# Tuning a minibinder against an ASCH domain protein

The target is an ASCH domain-containing protein from Bacillaceae, possibly a single domain of a longer chain. The binder is a 65-residue helical minibinder.

Target sequence: MEQCDTAETLWQVYLQKNPHAKSKGYSAFAFGDGSKAMADELSALVVQGEKTGTSSAFALYGEEPLPKVGDFSVVLDGDGDAVAIIECLAVDLIPYHEVTEAHALSEGEGDRTLDYWKSVHEPFFTSELENVGHVFSTDMIVVFERFNVVHLPQQKKNS

Starting binder: MREALRKIAEKLASAVARGEITRSQAYEAAEIFAERVEEPEEDKYEELAELIEEYLGRYRFVRPI

Predicted structure:
Amino acid sequence: MEQCDTAETLWQVYLQKNPHAKSKGYSAFAFGDGSKAMADELSALVVQGEKTGTSSAFALYGEEPLPKVGDFSVVLDGDGDAVAIIECLAVDLIPYHEVTEAHALSEGEGDRTLDYWKSVHEPFFTSELENVGHVFSTDMIVVFERFNVVHLPQQKKNS
Amino acid sequence: MREALRKIAEKLASAVARGEITRSQAYEAAEIFAERVEEPEEDKYEELAELIEEYLGRYRFVRPI
């Protein structure tokens, strides 16, 4: 009665088809602020091919290393189920005020505009930075990652 | 049994990483589970705790959006 719904399980399925990746590894994460709604919304965009970019705050990295090109990640939805494996293709460190319409389009949210991106990201970064004693500024450094989906869970044929 | 322990540990670690429960709450759940699966033994709890930390080590805690 097992489903491919954990990060490790999905990773092992991927490795069967891609044994050369065995020596690498994966990180797991859910997008967003820890809420189920945001994790579900953003992971669905990845699965649908609408989201190929993502952003985080540089100031939050320290003991946790920055993402790097070639990293594999298992994307989790709001229930913690593994819904995609992605591979990092690029990492850019960009001041917030230098984020472009192209960056916003790749993140796939709302109407895909930079104005919408800012309406979501400024409150998000403000909250995240305050948790570690920092204040939001448009000079903050965004860690922008571009990625591809390399694996999706097999669709259940008996559903 | 070991497969079941791994699944439980992974689900608890995922819940911690998502912020649904604290690490302390995950260990409390592990302790309760270890006491109820069979006669209480320290090694069942220790195995769950080790597995929880193994899976947590796989998580990105700086969440992107």

The site spanned the target's strand at Ser27–Phe29, nearby loops carrying Glu64 and Asp77–Asp81, and helical residues such as Glu8 and Phe124. The binder's C-terminal tail ran along that strand, while its first helix lay near target Thr6.

All structures and effects came from computation, not from experiment. Each candidate was built on the baseline, the best design so far, and its mutations were kept only if it beat that baseline.

## 1. Positions 18 and 62

Threonine in place of Arg18, with tyrosine in place of Val62, underperformed in silico. Binder Arg18 had only grazed the target, whereas Val62 had nestled against target Leu60, Tyr61 and Glu64. No reliable complex was predicted, so crowding by the larger ring remained a guess.

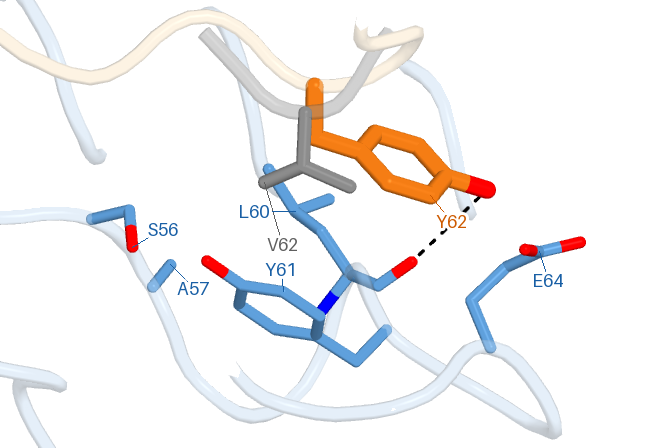
Tyrosine in place of Val62 near target Leu60, Tyr61 and Glu64, with the old side chain gray, the new one orange and target residues blue. In every panel, a dashed line is a polar contact in that particular model; the text goes by what most predictions agree on, which may be fewer bonds.

## 2. Position 60

Phenylalanine in place of Arg60 was disfavored by the calculation. The arginine had rested on target Ser27 and Phe29, hydrogen-bonded to Tyr61 and formed a salt bridge with Glu145. A phenyl ring offers neither polar interaction, a plausible explanation, though the model gave no trustworthy placement.

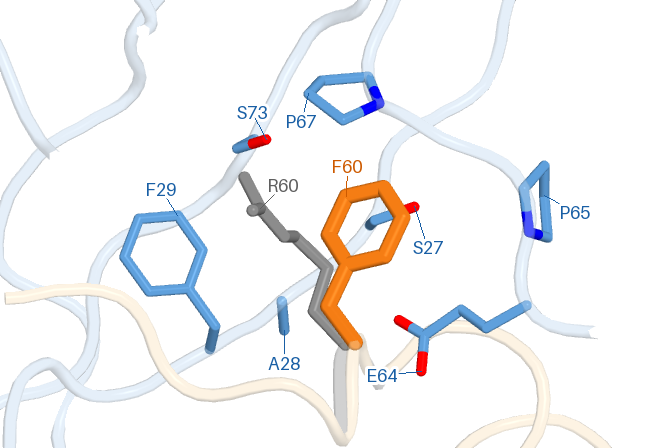
Phenylalanine in place of Arg60, with target Ser27, Ala28 and Phe29.

## 3. Positions 61 and 63

Tyrosine in place of Phe61 and asparagine in place of Arg63 left the score essentially level. Binder position 61 traded a backbone hydrogen bond to target Glu64 for packing against it, and position 63 loosened its contact with target Gly32. Small gains and losses along the binder's first helix may have canceled.

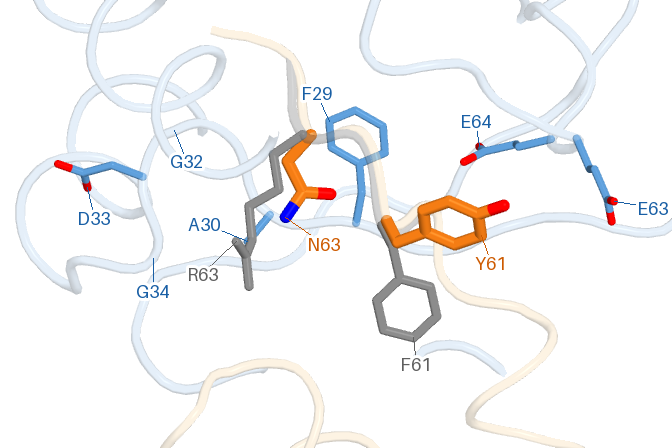
Asparagine in place of Arg63 and tyrosine in place of Phe61, near target Gly32 and Glu64.

## 4. Positions 18 and 64

Methionine in place of Arg18, with arginine in place of Pro64, outperformed in silico and became the baseline. Binder Arg64 preserved the proline's packing on target Phe29, Phe31 and Thr54 and its backbone bond to Gly32, while adding salt bridges to target Glu64 and Glu145. Met18 remained peripheral. Charge pairing was the likelier cause, although the mutations came together.

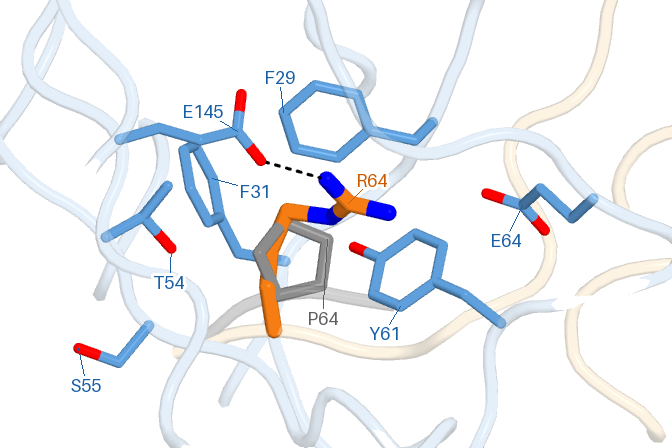
Arginine in place of Pro64, with target Phe29, Phe31, Glu64 and Glu145.

## 5. Positions 58 and 62

Lysine in place of Arg58 and aspartate in place of Val62 were strongly disfavored by the calculation. Binder Arg58, ending the third helix, had lain against target Tyr26 and bonded to its backbone. No dependable complex emerged. Aspartate would put negative charge beside target Leu60 and Glu64, probably a poor match, but lysine may have contributed.

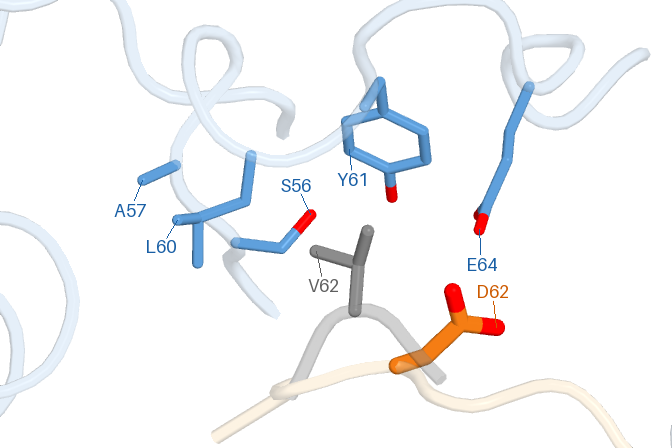
Aspartate in place of Val62, near target Leu60, Tyr61 and Glu64.

## 6. Positions 18 and 55

Arginine in place of Met18 and phenylalanine in place of Tyr55 made no appreciable difference in silico. The restored arginine hydrogen-bonded to the backbone of target Gly78, and the ring at 55 shifted from target Ala28 and Leu76 to Glu8. Binder Lys11 lost its bond to target Asp79, perhaps offsetting any gain.

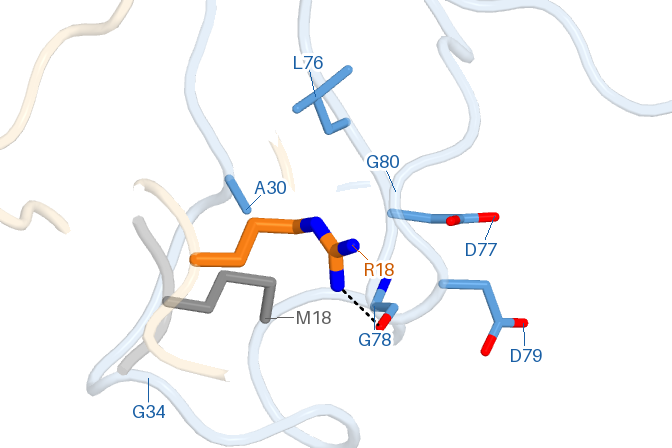
Arginine in place of Met18, with target Ala30, Gly78 and Gly80.

## 7. Position 20

Arginine in place of Glu20 was superior by the score and was carried forward. In the loop after the binder's first helix, glutamate had scarcely reached target Gly78. Arginine hydrogen-bonded to the backbones of target Gly34 and Gly78 and leaned on Lys36. Its long reach and hydrogen-bond donors likely suited these aspartate-rich loops.

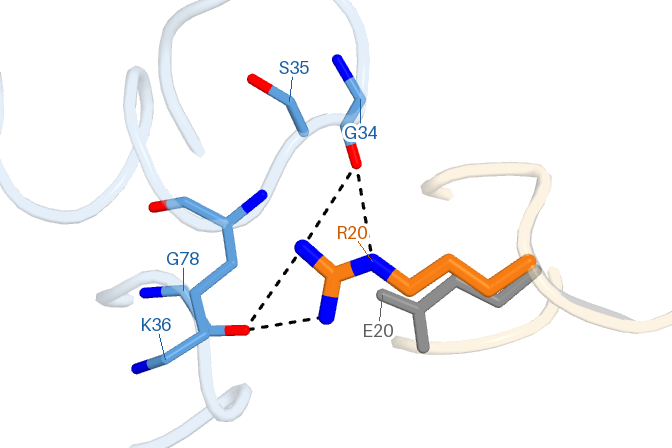
Arginine in place of Glu20, with target Gly34, Lys36 and Gly78.

## 8. Position 60

On the updated baseline, phenylalanine in place of Arg60 underperformed by a wide margin in silico. Packing and backbone pairing with the target strand survived, but the hydrogen bond to target Ser73 and salt bridge to Glu145 vanished. Binder Arg64 also lost its bridge to target Glu64. A ring apparently could not replace the charged tip.

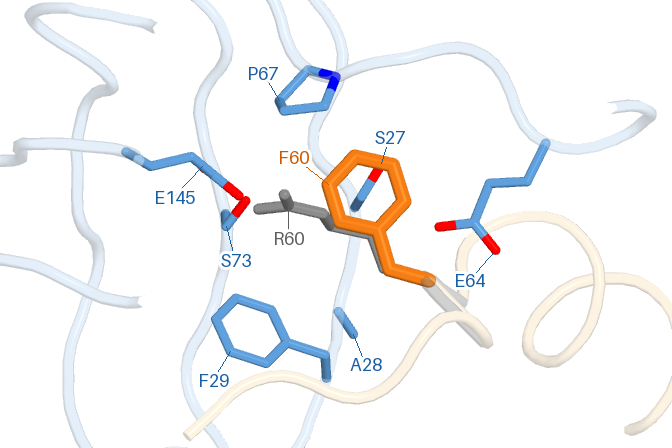
Phenylalanine in place of Arg60, with target Phe29, Glu64, Ser73 and Glu145.

## 9. Positions 62 and 63

Tyrosine in place of Val62, with asparagine in place of Arg63, was far inferior by the score. Binder Tyr62 still packed but lost the backbone bond to target Glu64. Asn63 reduced a salt bridge with target Glu128 to a hydrogen bond and dropped the bond to Asp33. Since Asn63 had been tolerated in candidate 3, suspicion fell more on tyrosine.

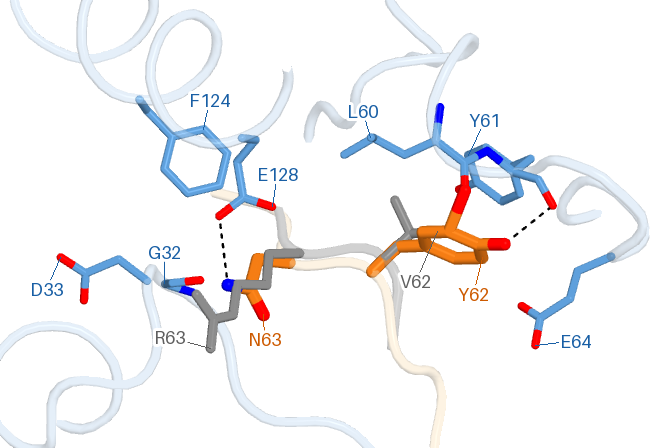
Asparagine in place of Arg63 and tyrosine in place of Val62, near target Asp33, Leu60, Glu64 and Glu128.

## 10. Position 58

Tyrosine in place of Arg58 was disfavored by the calculation. It kept the packing on target Tyr26 and backbone pairing with Ala28, but lost hydrogen bonds to target Tyr26 and Ser27. Whether those losses or the tyrosine itself mattered was unclear.

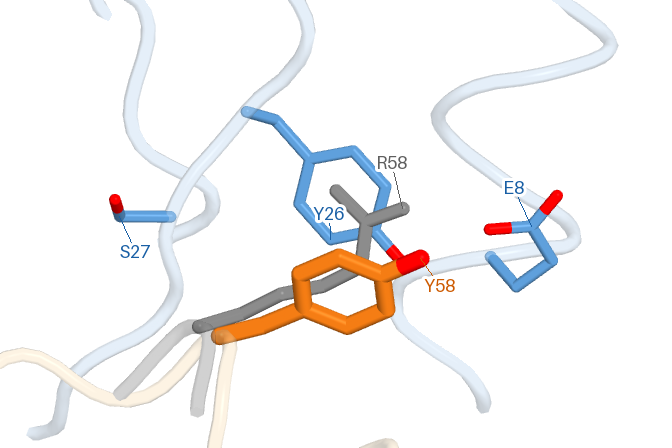
Tyrosine in place of Arg58, beside target Tyr26 and Ser27.

## 11. Positions 10 and 55

The calculation favored aspartate in place of Glu10 together with phenylalanine in place of Tyr55, and both joined the baseline. The shorter acid still met target Thr6 and the backbone of Glu8, while releasing Ala7. Binder Phe55 moved from target Ala28 to Glu8, and binder Arg6 gained a salt bridge to that glutamate. The helices may have settled more snugly, but neither mutation was isolated.

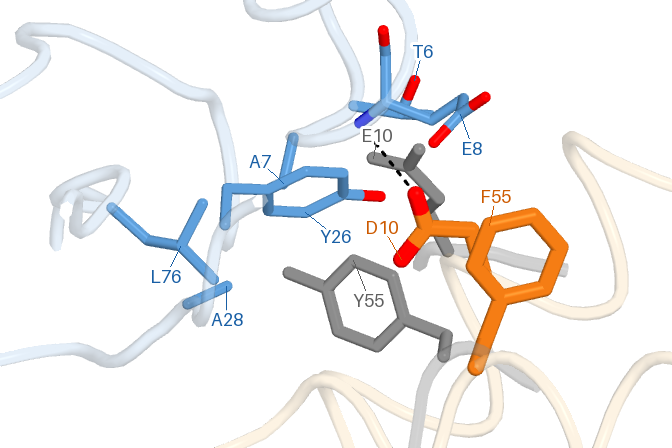
Aspartate in place of Glu10 and phenylalanine in place of Tyr55, with target Thr6, Glu8 and Ala28.

## 12. Positions 10 and 62

Serine in place of Asp10 and threonine in place of Val62 proved inferior by the score. Serine lost the bond to target Glu8's backbone, which an acid is well suited to accept near the start of a helix. Threonine gained a hydrogen bond to target Glu64 but brought a hydroxyl into a largely hydrophobic contact. Either could have been costly.

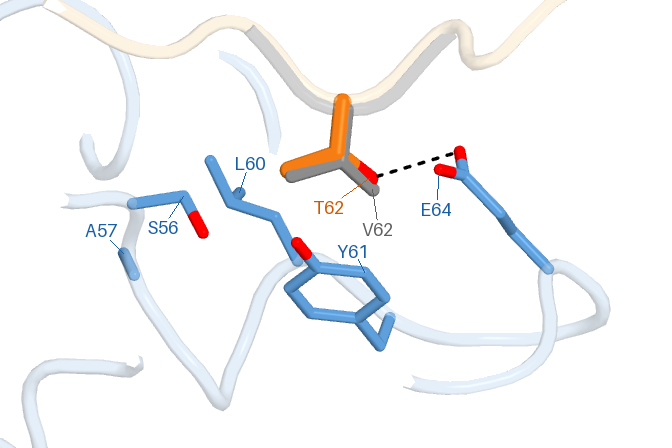
Threonine in place of Val62, with target Leu60, Tyr61 and Glu64.

## 13. Positions 34 and 58

Leucine in place of Ala34, with phenylalanine in place of Arg58, outperformed in silico and became the baseline. Leu34, in the binder's second helix, made no lasting target contact. Phe58 retained the packing on target Tyr26 and pairing with Ala28, but lost the hydrogen bond to Tyr26. These contacts, much like tyrosine's earlier, did not explain the gain.

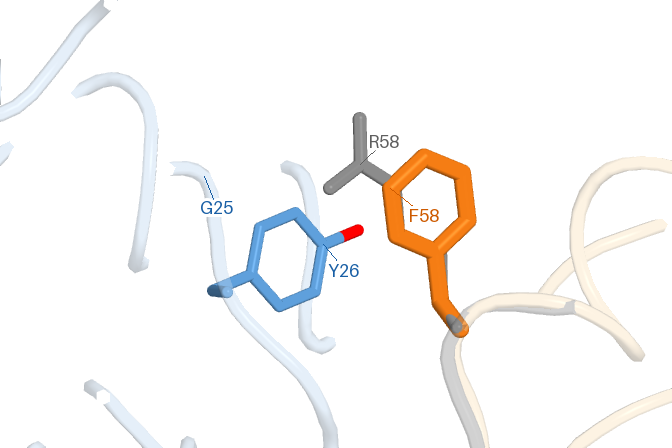
Phenylalanine in place of Arg58, beside target Gly25 and Tyr26.

## 14. Positions 14 and 48

With alanine in place of Ser14 and valine in place of Leu48, the calculation showed no real preference. Binder position 14 only brushed target Leu76 either way, and position 48, in the third helix, stayed off the interface.

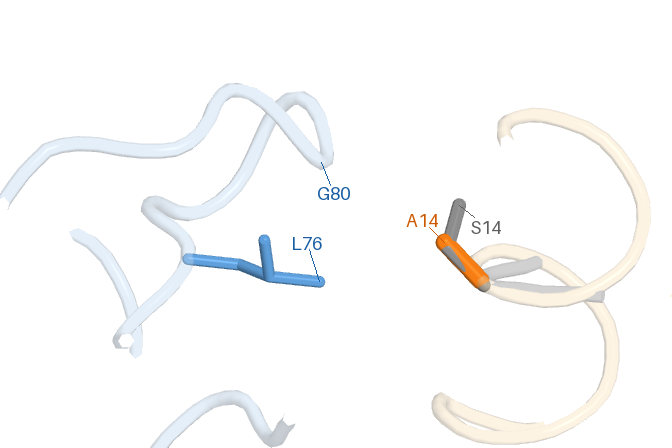
Alanine in place of Ser14, near target Leu76 and Gly80.

## 15. Positions 39 and 62

Leucine in place of Glu39 and isoleucine in place of Val62 tied with the baseline in silico. Binder loop position 39 had no persistent target contact. Isoleucine, branched and nonpolar like valine, reproduced the packing on target Leu60, Tyr61 and Glu64, backbone bond included.

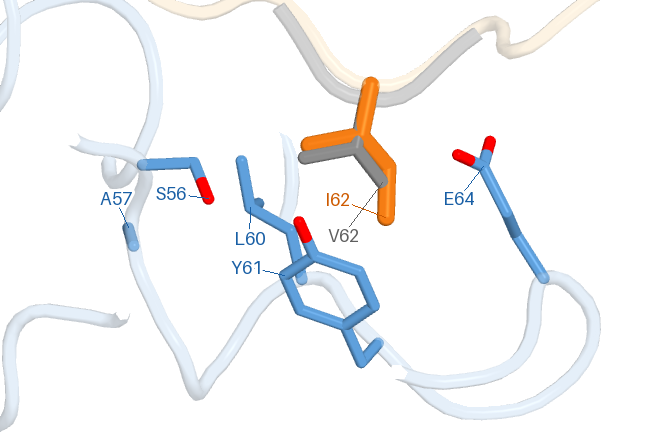
Isoleucine in place of Val62, with target Leu60, Tyr61 and Glu64.

## 16. Positions 10 and 60

Glutamate in place of Asp10 and alanine in place of Arg60 were heavily disfavored by the calculation. Glutamate lost the hydrogen bonds to target Thr6 and Glu8, and neighboring binder residues lost contacts too. Alanine kept the backbone pairing with target Ala28 but no longer covered Ser27. Both regions probably contributed.

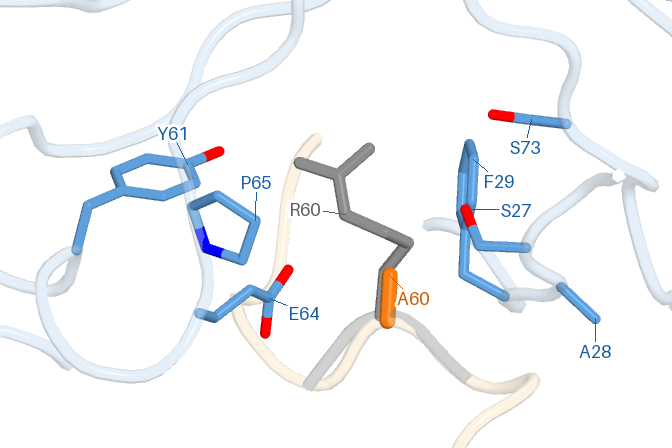
Alanine in place of Arg60, with target Ser27, Ala28 and Phe29.

## 17. Positions 7 and 20

Tyrosine in place of Lys7, with phenylalanine in place of Arg20, badly underperformed in silico. Binder Tyr7 added contacts with target Gln3 and Asp5. Phe20, however, exchanged the hydrogen bonds to target Gly34 and Gly78 for packing on Asp79. Losing those bonds seemed the likelier cause.

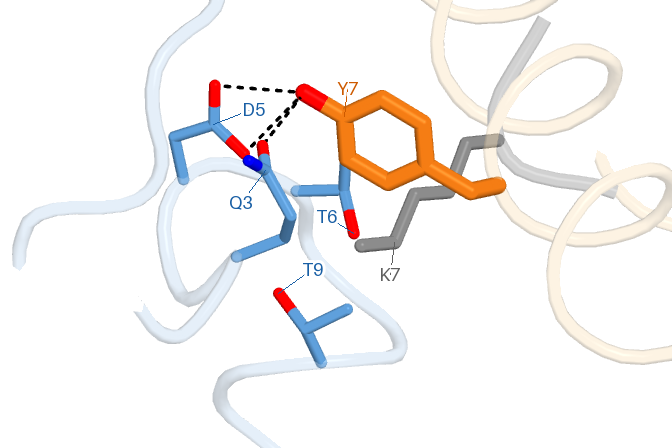
Tyrosine in place of Lys7, with target Gln3, Asp5 and Thr6.

## 18. Positions 20 and 58

Lysine in place of Arg20 and tyrosine in place of Phe58 were inferior by the score. Lysine reached the backbone of target Gly78 but not Gly34, suggesting that arginine's broader tip mattered. Tyrosine matched phenylalanine's contacts, yet had also underperformed alone, so the cause stayed ambiguous.

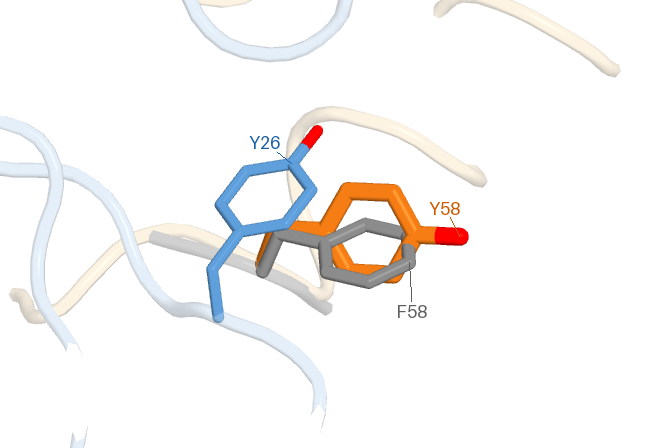
Tyrosine in place of Phe58, beside target Tyr26.

## The resulting design

Candidate 13 was the best overall, far superior to the start by the score and with a confidently predicted interface. It carried Asp10, Met18, Arg20, Leu34, Phe55, Phe58 and Arg64.

Final binder: MREALRKIADKLASAVAMGRITRSQAYEAAEIFLERVEEPEEDKYEELAELIEEFLGFYRFVRRI

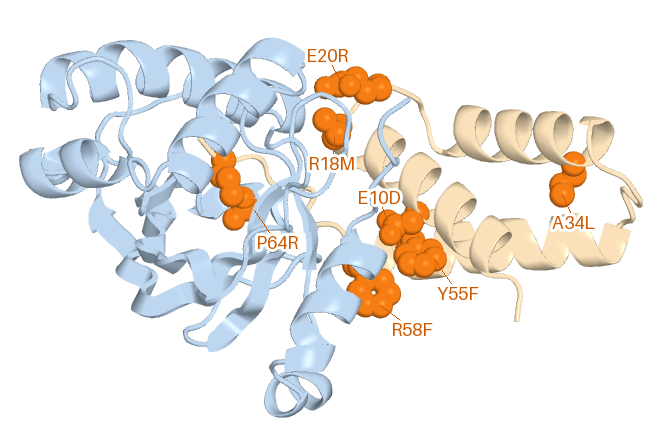
The final complex, with the target pale blue, the binder pale orange and side chains that differ from the start as orange spheres.

## What this target wants

The predictions favored a binder tail anchored by backbone bonds to target Ala28, Gly32 and Ser55, with binder Ile65 tucked against target Met38, His121 and Phe124. They favored arginine at binder position 60 along the strand, at 64 facing target Glu64 and Glu145, and at 20 spanning target Gly34 and Gly78. Valine or isoleucine suited position 62.

Support was less direct for aspartate at binder position 10 and phenylalanine at 55 and 58, which entered in pairs.

The calculations argued against phenylalanine at binder position 60 and tyrosine at 58. Paired mutations also cautioned against alanine at 60, serine at 10, lysine or phenylalanine at 20, and bulky or polar side chains at 62.